The binder, a 125-residue nanobody, covers a surface of strands and adjoining loops on a DUF3617 family protein from Agrobacterium. That surface combines a hydrophobic patch with many acidic side chains.

Target sequence: MGYLKTTVAVAAFSLVFVGTFASANEDSILGTWRGKYAESCKAVEDVTTEHFIKIGKNKTIGYEGECDVIRQTKKQGVHELQILCEAEGETVRDTLKIKVFSRDQISINGETYDRCK

Starting design: EVQLVESGGGLVEAGGSLRLSCVASGLTLSTRALAWFRQVPGQEREFVSHISGKDGSTYYADSVKGRFTISRDNAKNAMYLQMNELKPDDTAVYYCAAGNSFFPLLTPGSDNIFWGQGTQVTVSS

The predicted pose of the binder on its target:
């Protein structure tokens, strides 16, 4: 009479998702954001795509250069960033209207962006 | 007044070629980020190709890589899209765009992107 001893390796796949960062981005719009035409967040990190924007407290950073955030307001969950951009001999003001869908997805002026981690 | 005017569209059989032109008036293109987009009625506008204003690097959507070539001609204040090996799926209205807001050049809702009126490209099978 043979006993089958089964060692149950419960791979407790405890995805303890230690969210180390959501608390550091209280405005939920801070971070690196991938546009829908970027192949991956690695392409954003390696700057092998131009389809991204990085949003900081005082600056936005894209492939073509960076802009200063000169005013930020928030009304009914919509962020409005007034930015001053200078690149390639051109100086412009622009307004980014940002809606937050989730911690990892926003729209900017109607276009969907996904957070890079 | 700023105008971007596309031309060179038309009807072509699959496997054929077309060259689109975009000529600007009231706006100098030479240092700007430039792009082509296309749109099929009832669908969102689709990115096709881009020339960076920063360093002149070119970028293409996966669906057109190897078949399409974007270029700039500063002397004519124009840009072009050479389209080879055309497929029926390339059928769309093609729009040229010139940015002066370089982050969101590829976010078409920005107020600082100048758009042409579009040219129809139809590829028959």
């Amino acid at each position: 009479m043979g006993y089958l001893k089964t060692t149950v390796a419960v791979a407790a796949f405890s995805l303890v998702f230690v969210g180390t960062f959501a608390s550091a981005n209280e405005d939920s719009i801070l971070g690196t954001w991938r546009g829908k035409y970027a192949e991956s967040c690695k392409a954003v990190e390696d700057v092998t795509t131009e389809h991204f924007i990085k949003i900081g407290k005082n600056k936005t950073i894209g492939y073509e250069g960076e802009c200063d955030v000169i005013r930020q307001t928030k009304k009914q969950g919509v962020h409005e960033l007034q930015i001053l951009c200078e690149a390639e001999g051109e100086t412009v003001r622009d307004t980014l209207k940002i809606k937050v869908f989730s911690r990892d997805q926003i729209s900017i002026n109607g276009e969907t962006y996904d957070r890079c981690k | 007044e700023v105008q971007l005017v596309e031309s060179g569209g038309g009807l072509v059989e699959a496997g054929g070629s077309l060259r689109l032109s975009c000529v600007a008036s009231g706006l100098t293109l030479s240092t700007r980020a430039l792009a082509w987009f296309r749109q099929v009625p009832g669908q969102e506008r689709e990115f096709v190709s881009h020339i960076s204003g920063k360093d002149g690097s070119t970028y293409y959507a996966d669906s057109v890589k190897g078949r399409f070539t974007i270029s700039r001609d500063n002397a004519k204040n124009a840009m072009y899209l050479q389209m080879n090996e055309l497929k029926p799926d390339d059928t769309a209205v093609y729009y040229c765009a010139a940015g002066n807001s370089f982050f969101p050049l590829l976010t078409p809702g920005s107020d600082n992107i100048f758009w042409g009126q579009g040219t129809q490209v139809t590829v028959s099978s």

All structures and binding changes described here are a computational model's predictions, not observations. Residues are numbered sequentially along each chain, not by an antibody scheme. At the start, the nanobody's CDR2 loop meets target Glu50, Tyr63 and Glu64, while CDR3 lies over target Ile53, Cys67 and Cys85 and reaches Asp94. Each round modifies the best design so far, and replacements are carried forward only where stated.

Round 1 changes Thr31 to Val in CDR1, where the threonine has no steady contact with the target. All told, the Val31 variant is predicted to bind the target more weakly. It has no reliable placement on the target, and the contacts do not explain the loss.

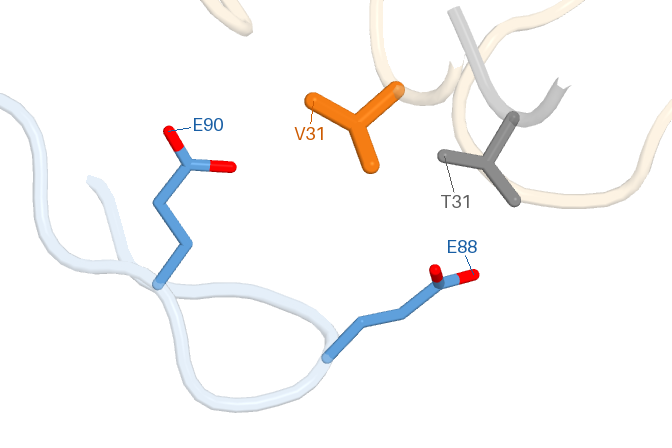
Thr31 to Val near target Glu88 and Glu90, with the old side chain in gray, the new one in orange and target residues in blue. Only one of the repeated predictions is pictured each time, with dashes for its possible hydrogen bonds; the text follows the consensus of the predictions, so the two can differ.

Round 2 combines Ser52 to Asp, Tyr59 to Phe and Asn112 to Arg. Ser52 hydrogen-bonds to target Glu64, Tyr59 rests against target Glu50, and Asn112 hydrogen-bonds to target Asp94 and the Arg93 backbone. When these replacements are introduced, predicted binding is weakened. The new contacts are uncertain, but an aspartate facing Glu64 could turn a hydrogen bond into repulsion.

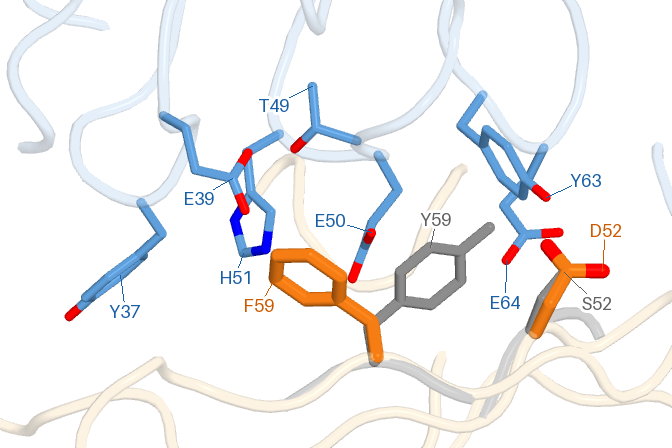
Tyr59 to Phe and Ser52 to Asp, laid onto the earlier design's pose near target Tyr37, Glu50 and Glu64.

Round 3 makes Lys54 to Arg and Tyr59 to Pro in CDR2. Lys54 meets target Glu64 through packing and a backbone hydrogen bond, and Tyr59 lies against target Glu50. This variant's modelled binding is weaker than that of the best design so far. No dependable pose emerges. Arginine keeps the charge, so proline, which removes the aromatic ring and constrains the backbone, is the likelier cause.

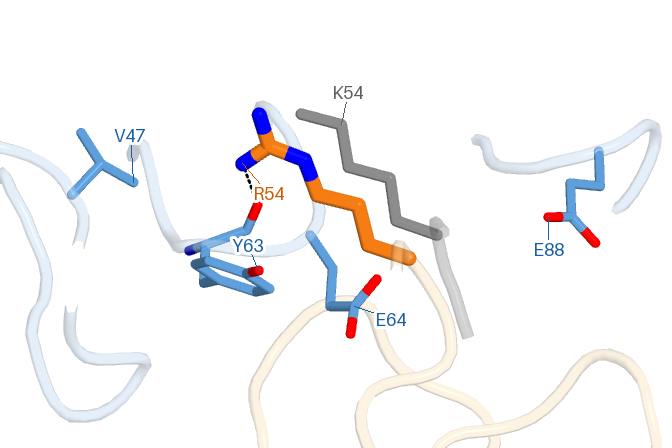
Lys54 to Arg near target Tyr63, Glu64 and Glu88.

Round 4 makes Ser101 to Gly and Ser110 to Lys in CDR3. Ser101 has no lasting target contact, while Ser110 hydrogen-bonds to target Asp94. Against the best design so far, the variant loses on predicted affinity. Its placement is unclear; glycine may loosen the loop, or lysine may fit poorly where serine bonded.

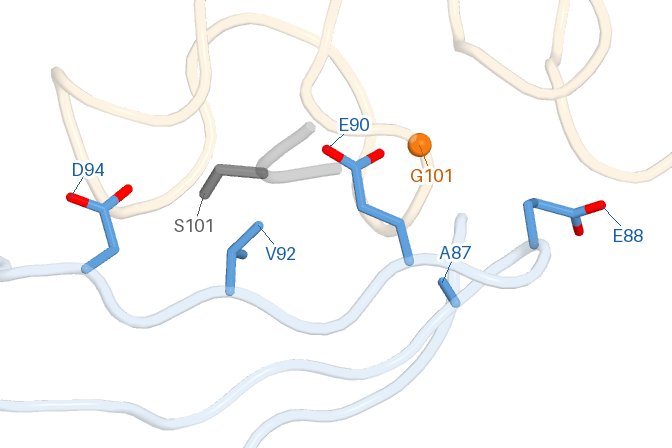
Ser101 to Gly, laid onto the earlier design's pose near target Ala87, Glu90 and Val92.

Round 5 pairs Arg32 to Tyr with Ser110 to Lys. Arg32 grazes target Glu90, and Ser110 bonds to target Asp94. All told, this variant is expected to bind more weakly, and its pose is unresolved. Lys110 has now appeared in two losses, which hints that positive charge near an acid is not enough, though it is not tested alone.

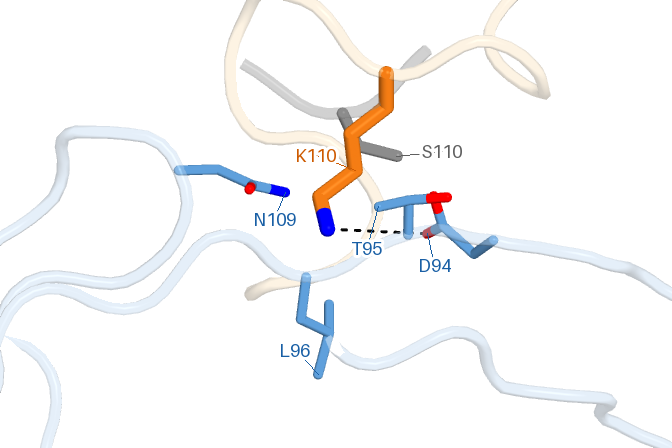
Ser110 to Lys near target Asp94, Leu96 and Asn109.

Round 6 brings Ala33 to Asp, Tyr59 to His and Phe103 to Ser. Ala33 brushes target Glu64, Tyr59 contacts target Glu50, and Phe103 sits on target Ile53 and Cys67. With these introduced, computed binding is weakened. There is no trustworthy pose, but serine probably leaves the hydrophobic patch uncovered, and aspartate may repel Glu64.

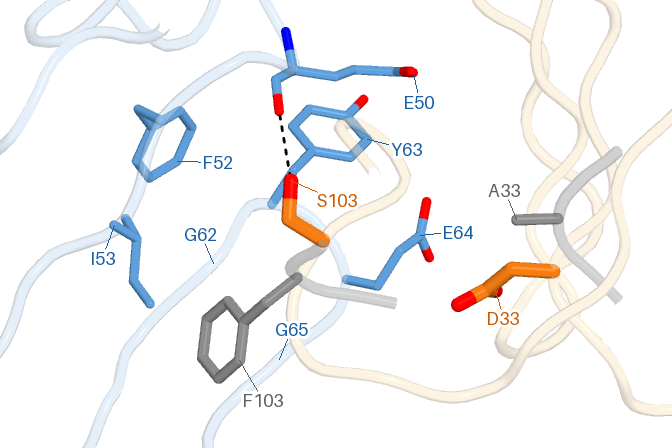
Phe103 to Ser and Ala33 to Asp near target Glu50, Ile53 and Glu64.

Round 7 makes Ser101 to Pro and Phe102 to Ala. Ser101 lacks a steady partner, while Phe102 lies along target Cys85, Glu86 and Ala87. This variant's predicted binding is stronger than that of the best design so far, and both replacements are carried forward. Pro101 rests against target Glu90, and Ala102 lightly touches target residues 64 to 67 and 85 to 87. Binder Thr31 gains contact with target Glu88, while binder Phe47 loses its backbone hydrogen bond to target Tyr37. Proline may stiffen the loop and alanine may let it settle closer, but their effects cannot be separated.

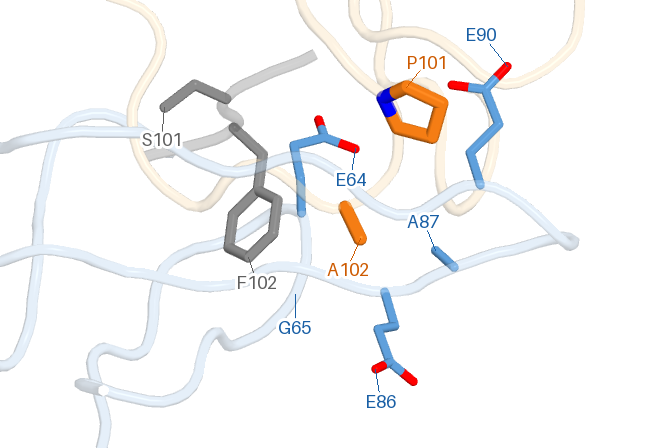
Phe102 to Ala and Ser101 to Pro near target Glu64, Ala87 and Glu90, with the old binder laid onto the new pose.

Round 8 combines Arg32 to Lys, Gly53 to Ser and Asp111 to Ser. Arg32 now forms a salt bridge with target Glu90, the Gly53 backbone hydrogen-bonds to target Glu64, and Asp111 has no steady contact. Against the best design so far, the variant loses on modelled affinity. It cannot be placed with confidence, so the cause stays open.

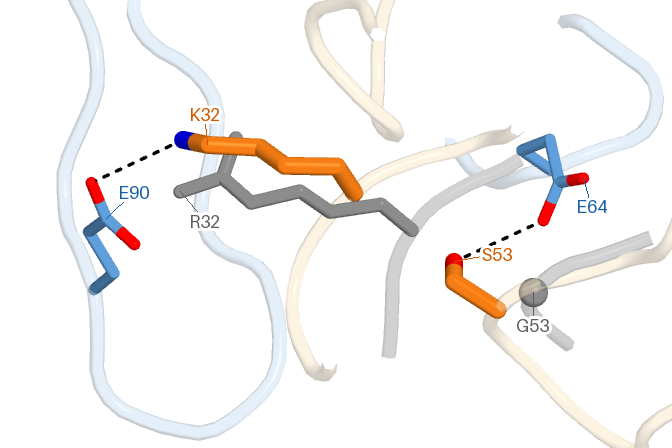
Gly53 to Ser and Arg32 to Lys near target Glu64 and Glu90.

Round 9 makes Lys54 to His, Leu105 to Ile and Ser110 to Gly. The Lys54 backbone bonds to target Glu64, Leu105 nestles against target Ile53, Ile108 and Tyr113, and Ser110 skims target Asp94 and Asn109. All told, the variant is predicted to bind far more weakly. With no clear pose, lost positive charge, altered hydrophobic shape and a looser loop are all possible reasons.

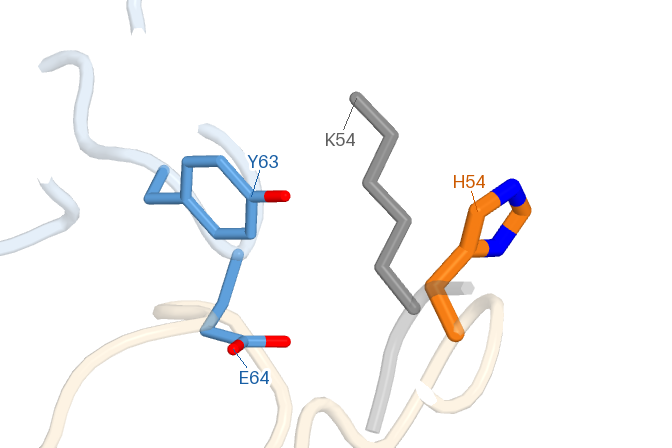
Lys54 to His, laid onto the earlier design's pose near target Tyr63 and Glu64.

Round 10 combines Arg32 to Lys, Gly53 to Ser and Gly109 to Glu. Arg32 pairs with target Glu90, the Gly53 backbone bonds to target Glu64, and Gly109 grazes target Asn109 and Glu111. When these are introduced, predicted binding is greatly improved, and all three are carried forward. Lys32 keeps the salt bridge, Ser53 contacts target Glu88, and Glu109 lies against target Asn109. The pose shifts: binder Tyr59 gains packing with target Tyr37 and a hydrogen bond to the target's Glu50 backbone, although binder Asp55 nears the like-charged Glu50. Some contacts go, including a salt bridge from binder Glu44 to target Lys36. Round 8 shares the first two replacements, so the contrast suggests that Glu109 helps, that losing Asp111 hurts, or both.

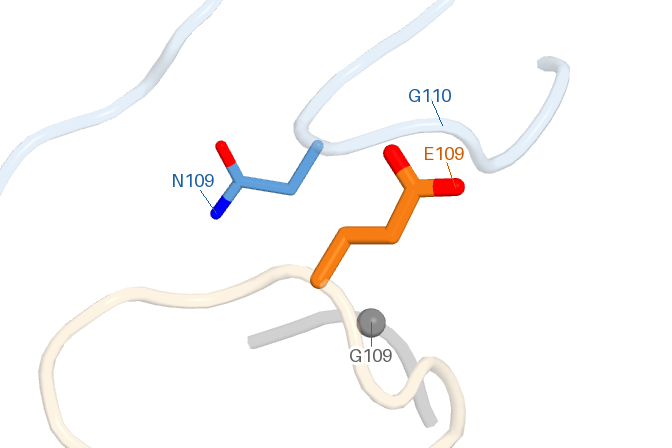
Gly109 to Glu near target Asn109 and Gly110.

Round 11 brings Ser52 to Lys, Lys54 to Asn and Asn112 to His. Ser52 and Lys54 hydrogen-bond to target Glu64, and Lys54 also to the target's Tyr63 backbone. Asn112 bonds to the target's Arg93 backbone and touches Asp94. This variant's computed binding is far weaker than that of the best design so far. Its contacts are uncertain, but the new side chains probably have the wrong lengths to preserve those hydrogen bonds.

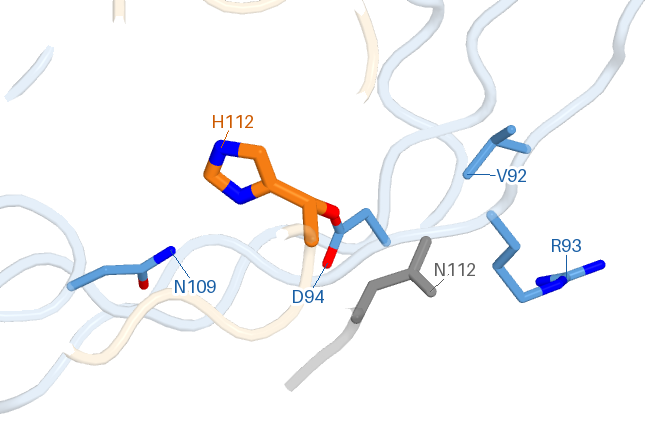
Asn112 to His near target Val92, Arg93 and Asp94.

Round 12 makes Thr31 to Asp, Lys54 to Thr and Ser110 to Ala. Thr31 now hydrogen-bonds to target Glu90, Lys54 holds target Tyr63 and Glu64, and Ser110 brushes target Asp94 and Asn109. Against the best design so far, the variant loses heavily on predicted affinity. No firm pose results; adding an acid and removing a base plausibly both work against this acidic surface.

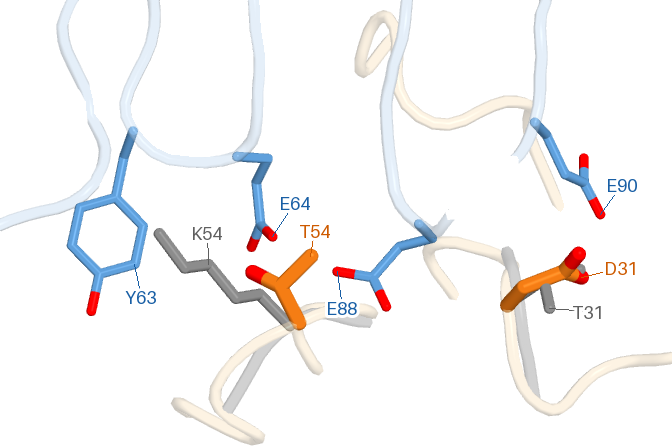
Lys54 to Thr and Thr31 to Asp, laid onto the earlier design's pose near target Tyr63, Glu64 and Glu90.

Round 13 combines Phe103 to Ile, Thr107 to Arg and Asp111 to Gln. Phe103 sits among target Ile53, Cys67, Ile83, Cys85 and Leu96. Thr107 bonds to the target's Asn109 backbone and touches Glu111, while binder Asp111 forms a salt bridge with target Lys97. All told, the variant is expected to bind far more weakly. Its placement is unreliable. Isoleucine may cover the hydrophobic patch less fully, and the other replacements put polar links at risk.

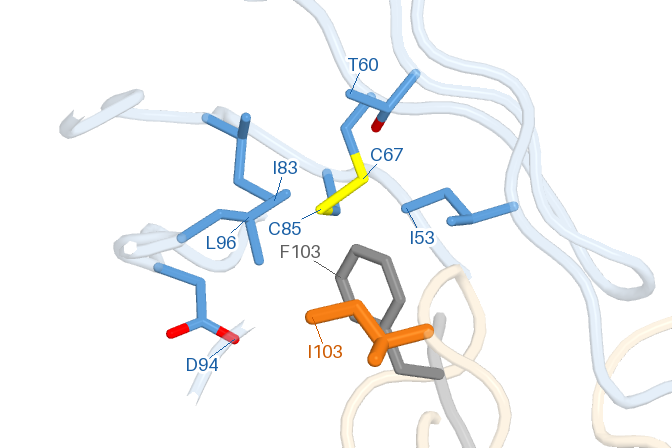
Phe103 to Ile among target Ile53, Cys67, Ile83, Cys85 and Leu96.

Round 14 pairs Ser53 to Thr with Asn100 to Glu. Ser53 touches target Glu88, while Asn100 rests on target Val92 and hydrogen-bonds to target Asp94. When the pair is introduced, modelled binding is greatly weakened. The pose is unresolved, but glutamate would likely swap a hydrogen-bond donor for a charge that repels Asp94.

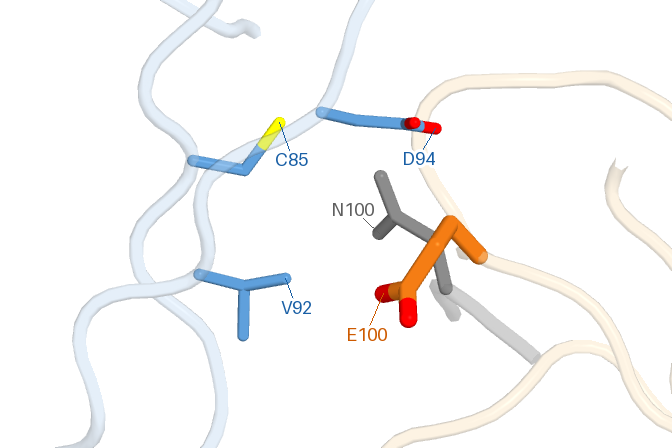
Asn100 to Glu near target Cys85, Val92 and Asp94.

Round 15 changes only Ser53 to Tyr, where serine contacts target Glu88. The Tyr53 variant's predicted binding is far weaker than that of the best design so far. Tyrosine lies against target Ala87 and Glu88, bonds to the Glu88 backbone, and uses its own backbone to bond to target Glu64. The pose shifts, and packing is lost between binder Tyr59 and target Tyr37 and between binder Asn100 and target Val92, while other contacts form. The local contacts do not explain the loss; the bulky ring may push the binder into a poorer overall fit.

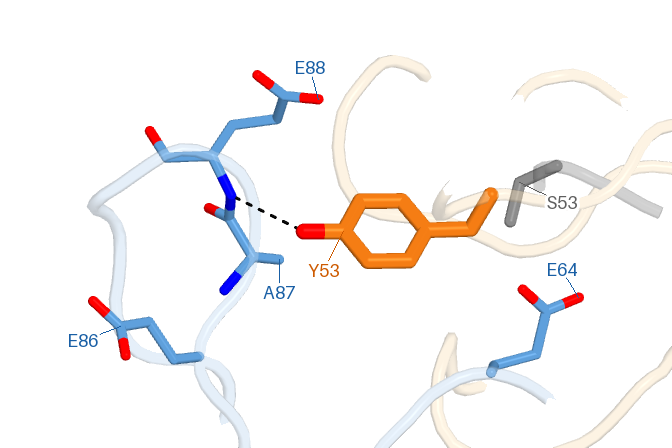
Ser53 to Tyr near target Glu64, Ala87 and Glu88.

Round 16 changes Leu106 to Ile, where leucine lies against target Tyr37, His51 and Glu111. Against the best design so far, the Ile106 variant loses on computed affinity. Isoleucine keeps the same partners, while binder Tyr59 gains contact with target His51 and loses its bond to the target's Glu50 backbone. The contacts explain little, though branching nearer the backbone may fit less well.

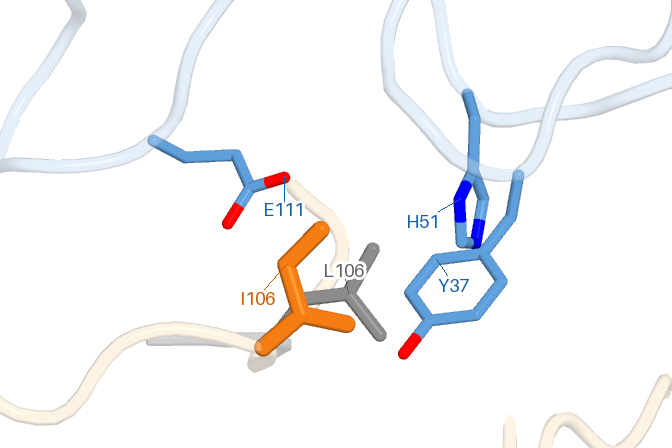
Leu106 to Ile near target Tyr37, His51 and Glu111.

Round 17 brings Lys32 to Asn, Pro104 to Asn and Thr107 to Gln. Lys32 pairs with target Glu90, Pro104 rests on target Glu50, and Thr107 engages target Asn109 and Glu111. All told, the variant is predicted to bind far more weakly. No dependable pose emerges, and losing either the salt bridge or proline's rigidity could contribute.

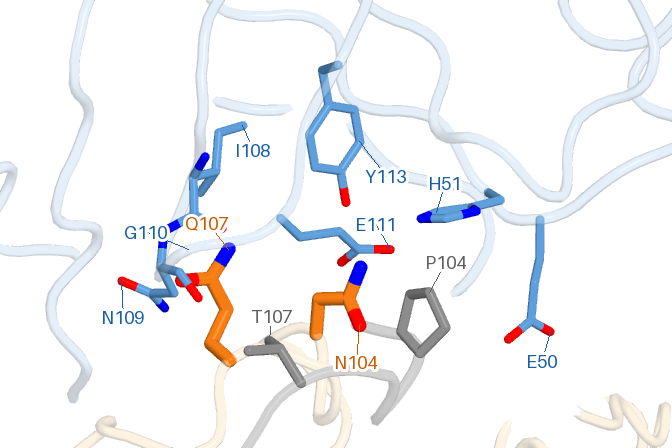
Thr107 to Gln and Pro104 to Asn, laid onto the earlier design's pose near target Glu50, Asn109 and Glu111.

Round 18 changes Ser110 to Tyr, where serine skims target Asp94 and Asn109. When this replacement is introduced, predicted binding is improved, and it is kept. Tyr110 packs against target Asp94, Leu96 and Asn109. Binder Asp62 gains a salt bridge with target Lys36, and binder Asp111 trades its bridge with target Lys97 for a backbone hydrogen bond to target Asp94. The ring probably fills space that serine leaves open, offering a broad face that the lysine, glycine and alanine of earlier combinations lack.

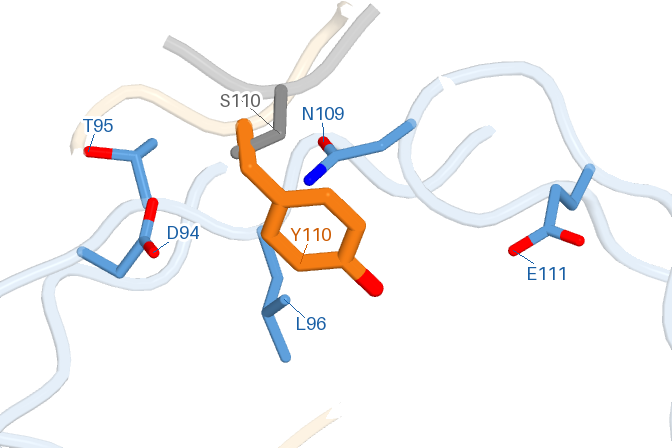
Ser110 to Tyr near target Asp94, Leu96 and Asn109.

The overall best design carries Arg32 to Lys, Gly53 to Ser, Ser101 to Pro, Phe102 to Ala, Gly109 to Glu and Ser110 to Tyr. It is predicted to bind far more strongly than the start, with a confidently modelled interface.

Final design: EVQLVESGGGLVEAGGSLRLSCVASGLTLSTKALAWFRQVPGQEREFVSHISSKDGSTYYADSVKGRFTISRDNAKNAMYLQMNELKPDDTAVYYCAAGNPAFPLLTPEYDNIFWGQGTQVTVSS

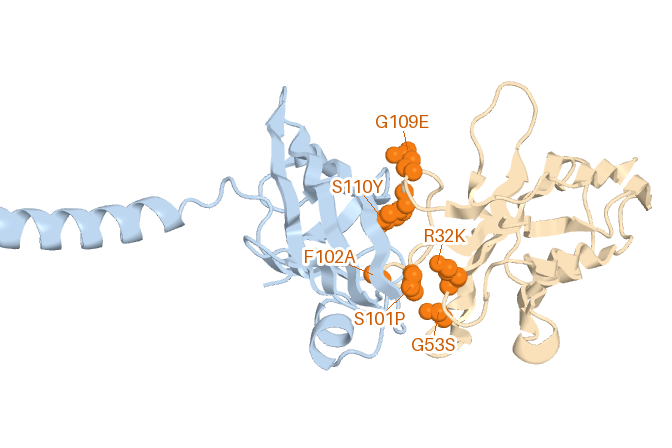
The whole final complex, with the target in pale blue, the binder in pale orange and side chains that differ from the start as orange spheres.

The predictions favor a binder whose CDR3 covers the hydrophobic patch while polar side chains meet the acids around it. In CDR3 that means aromatic Phe103 on target Cys67, Ile83, Cys85 and Leu96, preceded by a compact Pro101 and Ala102 pair. Binder Asn100, Thr107 and Asn112 supply hydrogen bonds to target Asp94 and the Asn109 and Arg93 backbones, and binder Glu109 rests on target Asn109. In CDR1, the Thr31 hydroxyl and the Lys32 charge meet target Glu90. In CDR2, small Ser52 and Ser53 join Lys54 around target Glu64, while Tyr59 covers target Tyr37 and Glu50.

The firmest preferences come from single replacements in the binder: tyrosine over serine at 110, leucine over isoleucine at 106, serine over bulky tyrosine at 53, and threonine over valine at 31. More tentatively, since these changes come in combinations, the predictions favor keeping Lys54 and the Phe103 ring, and avoiding acids at binder positions 31, 33, 52 and 100, which face the target's own carboxylates.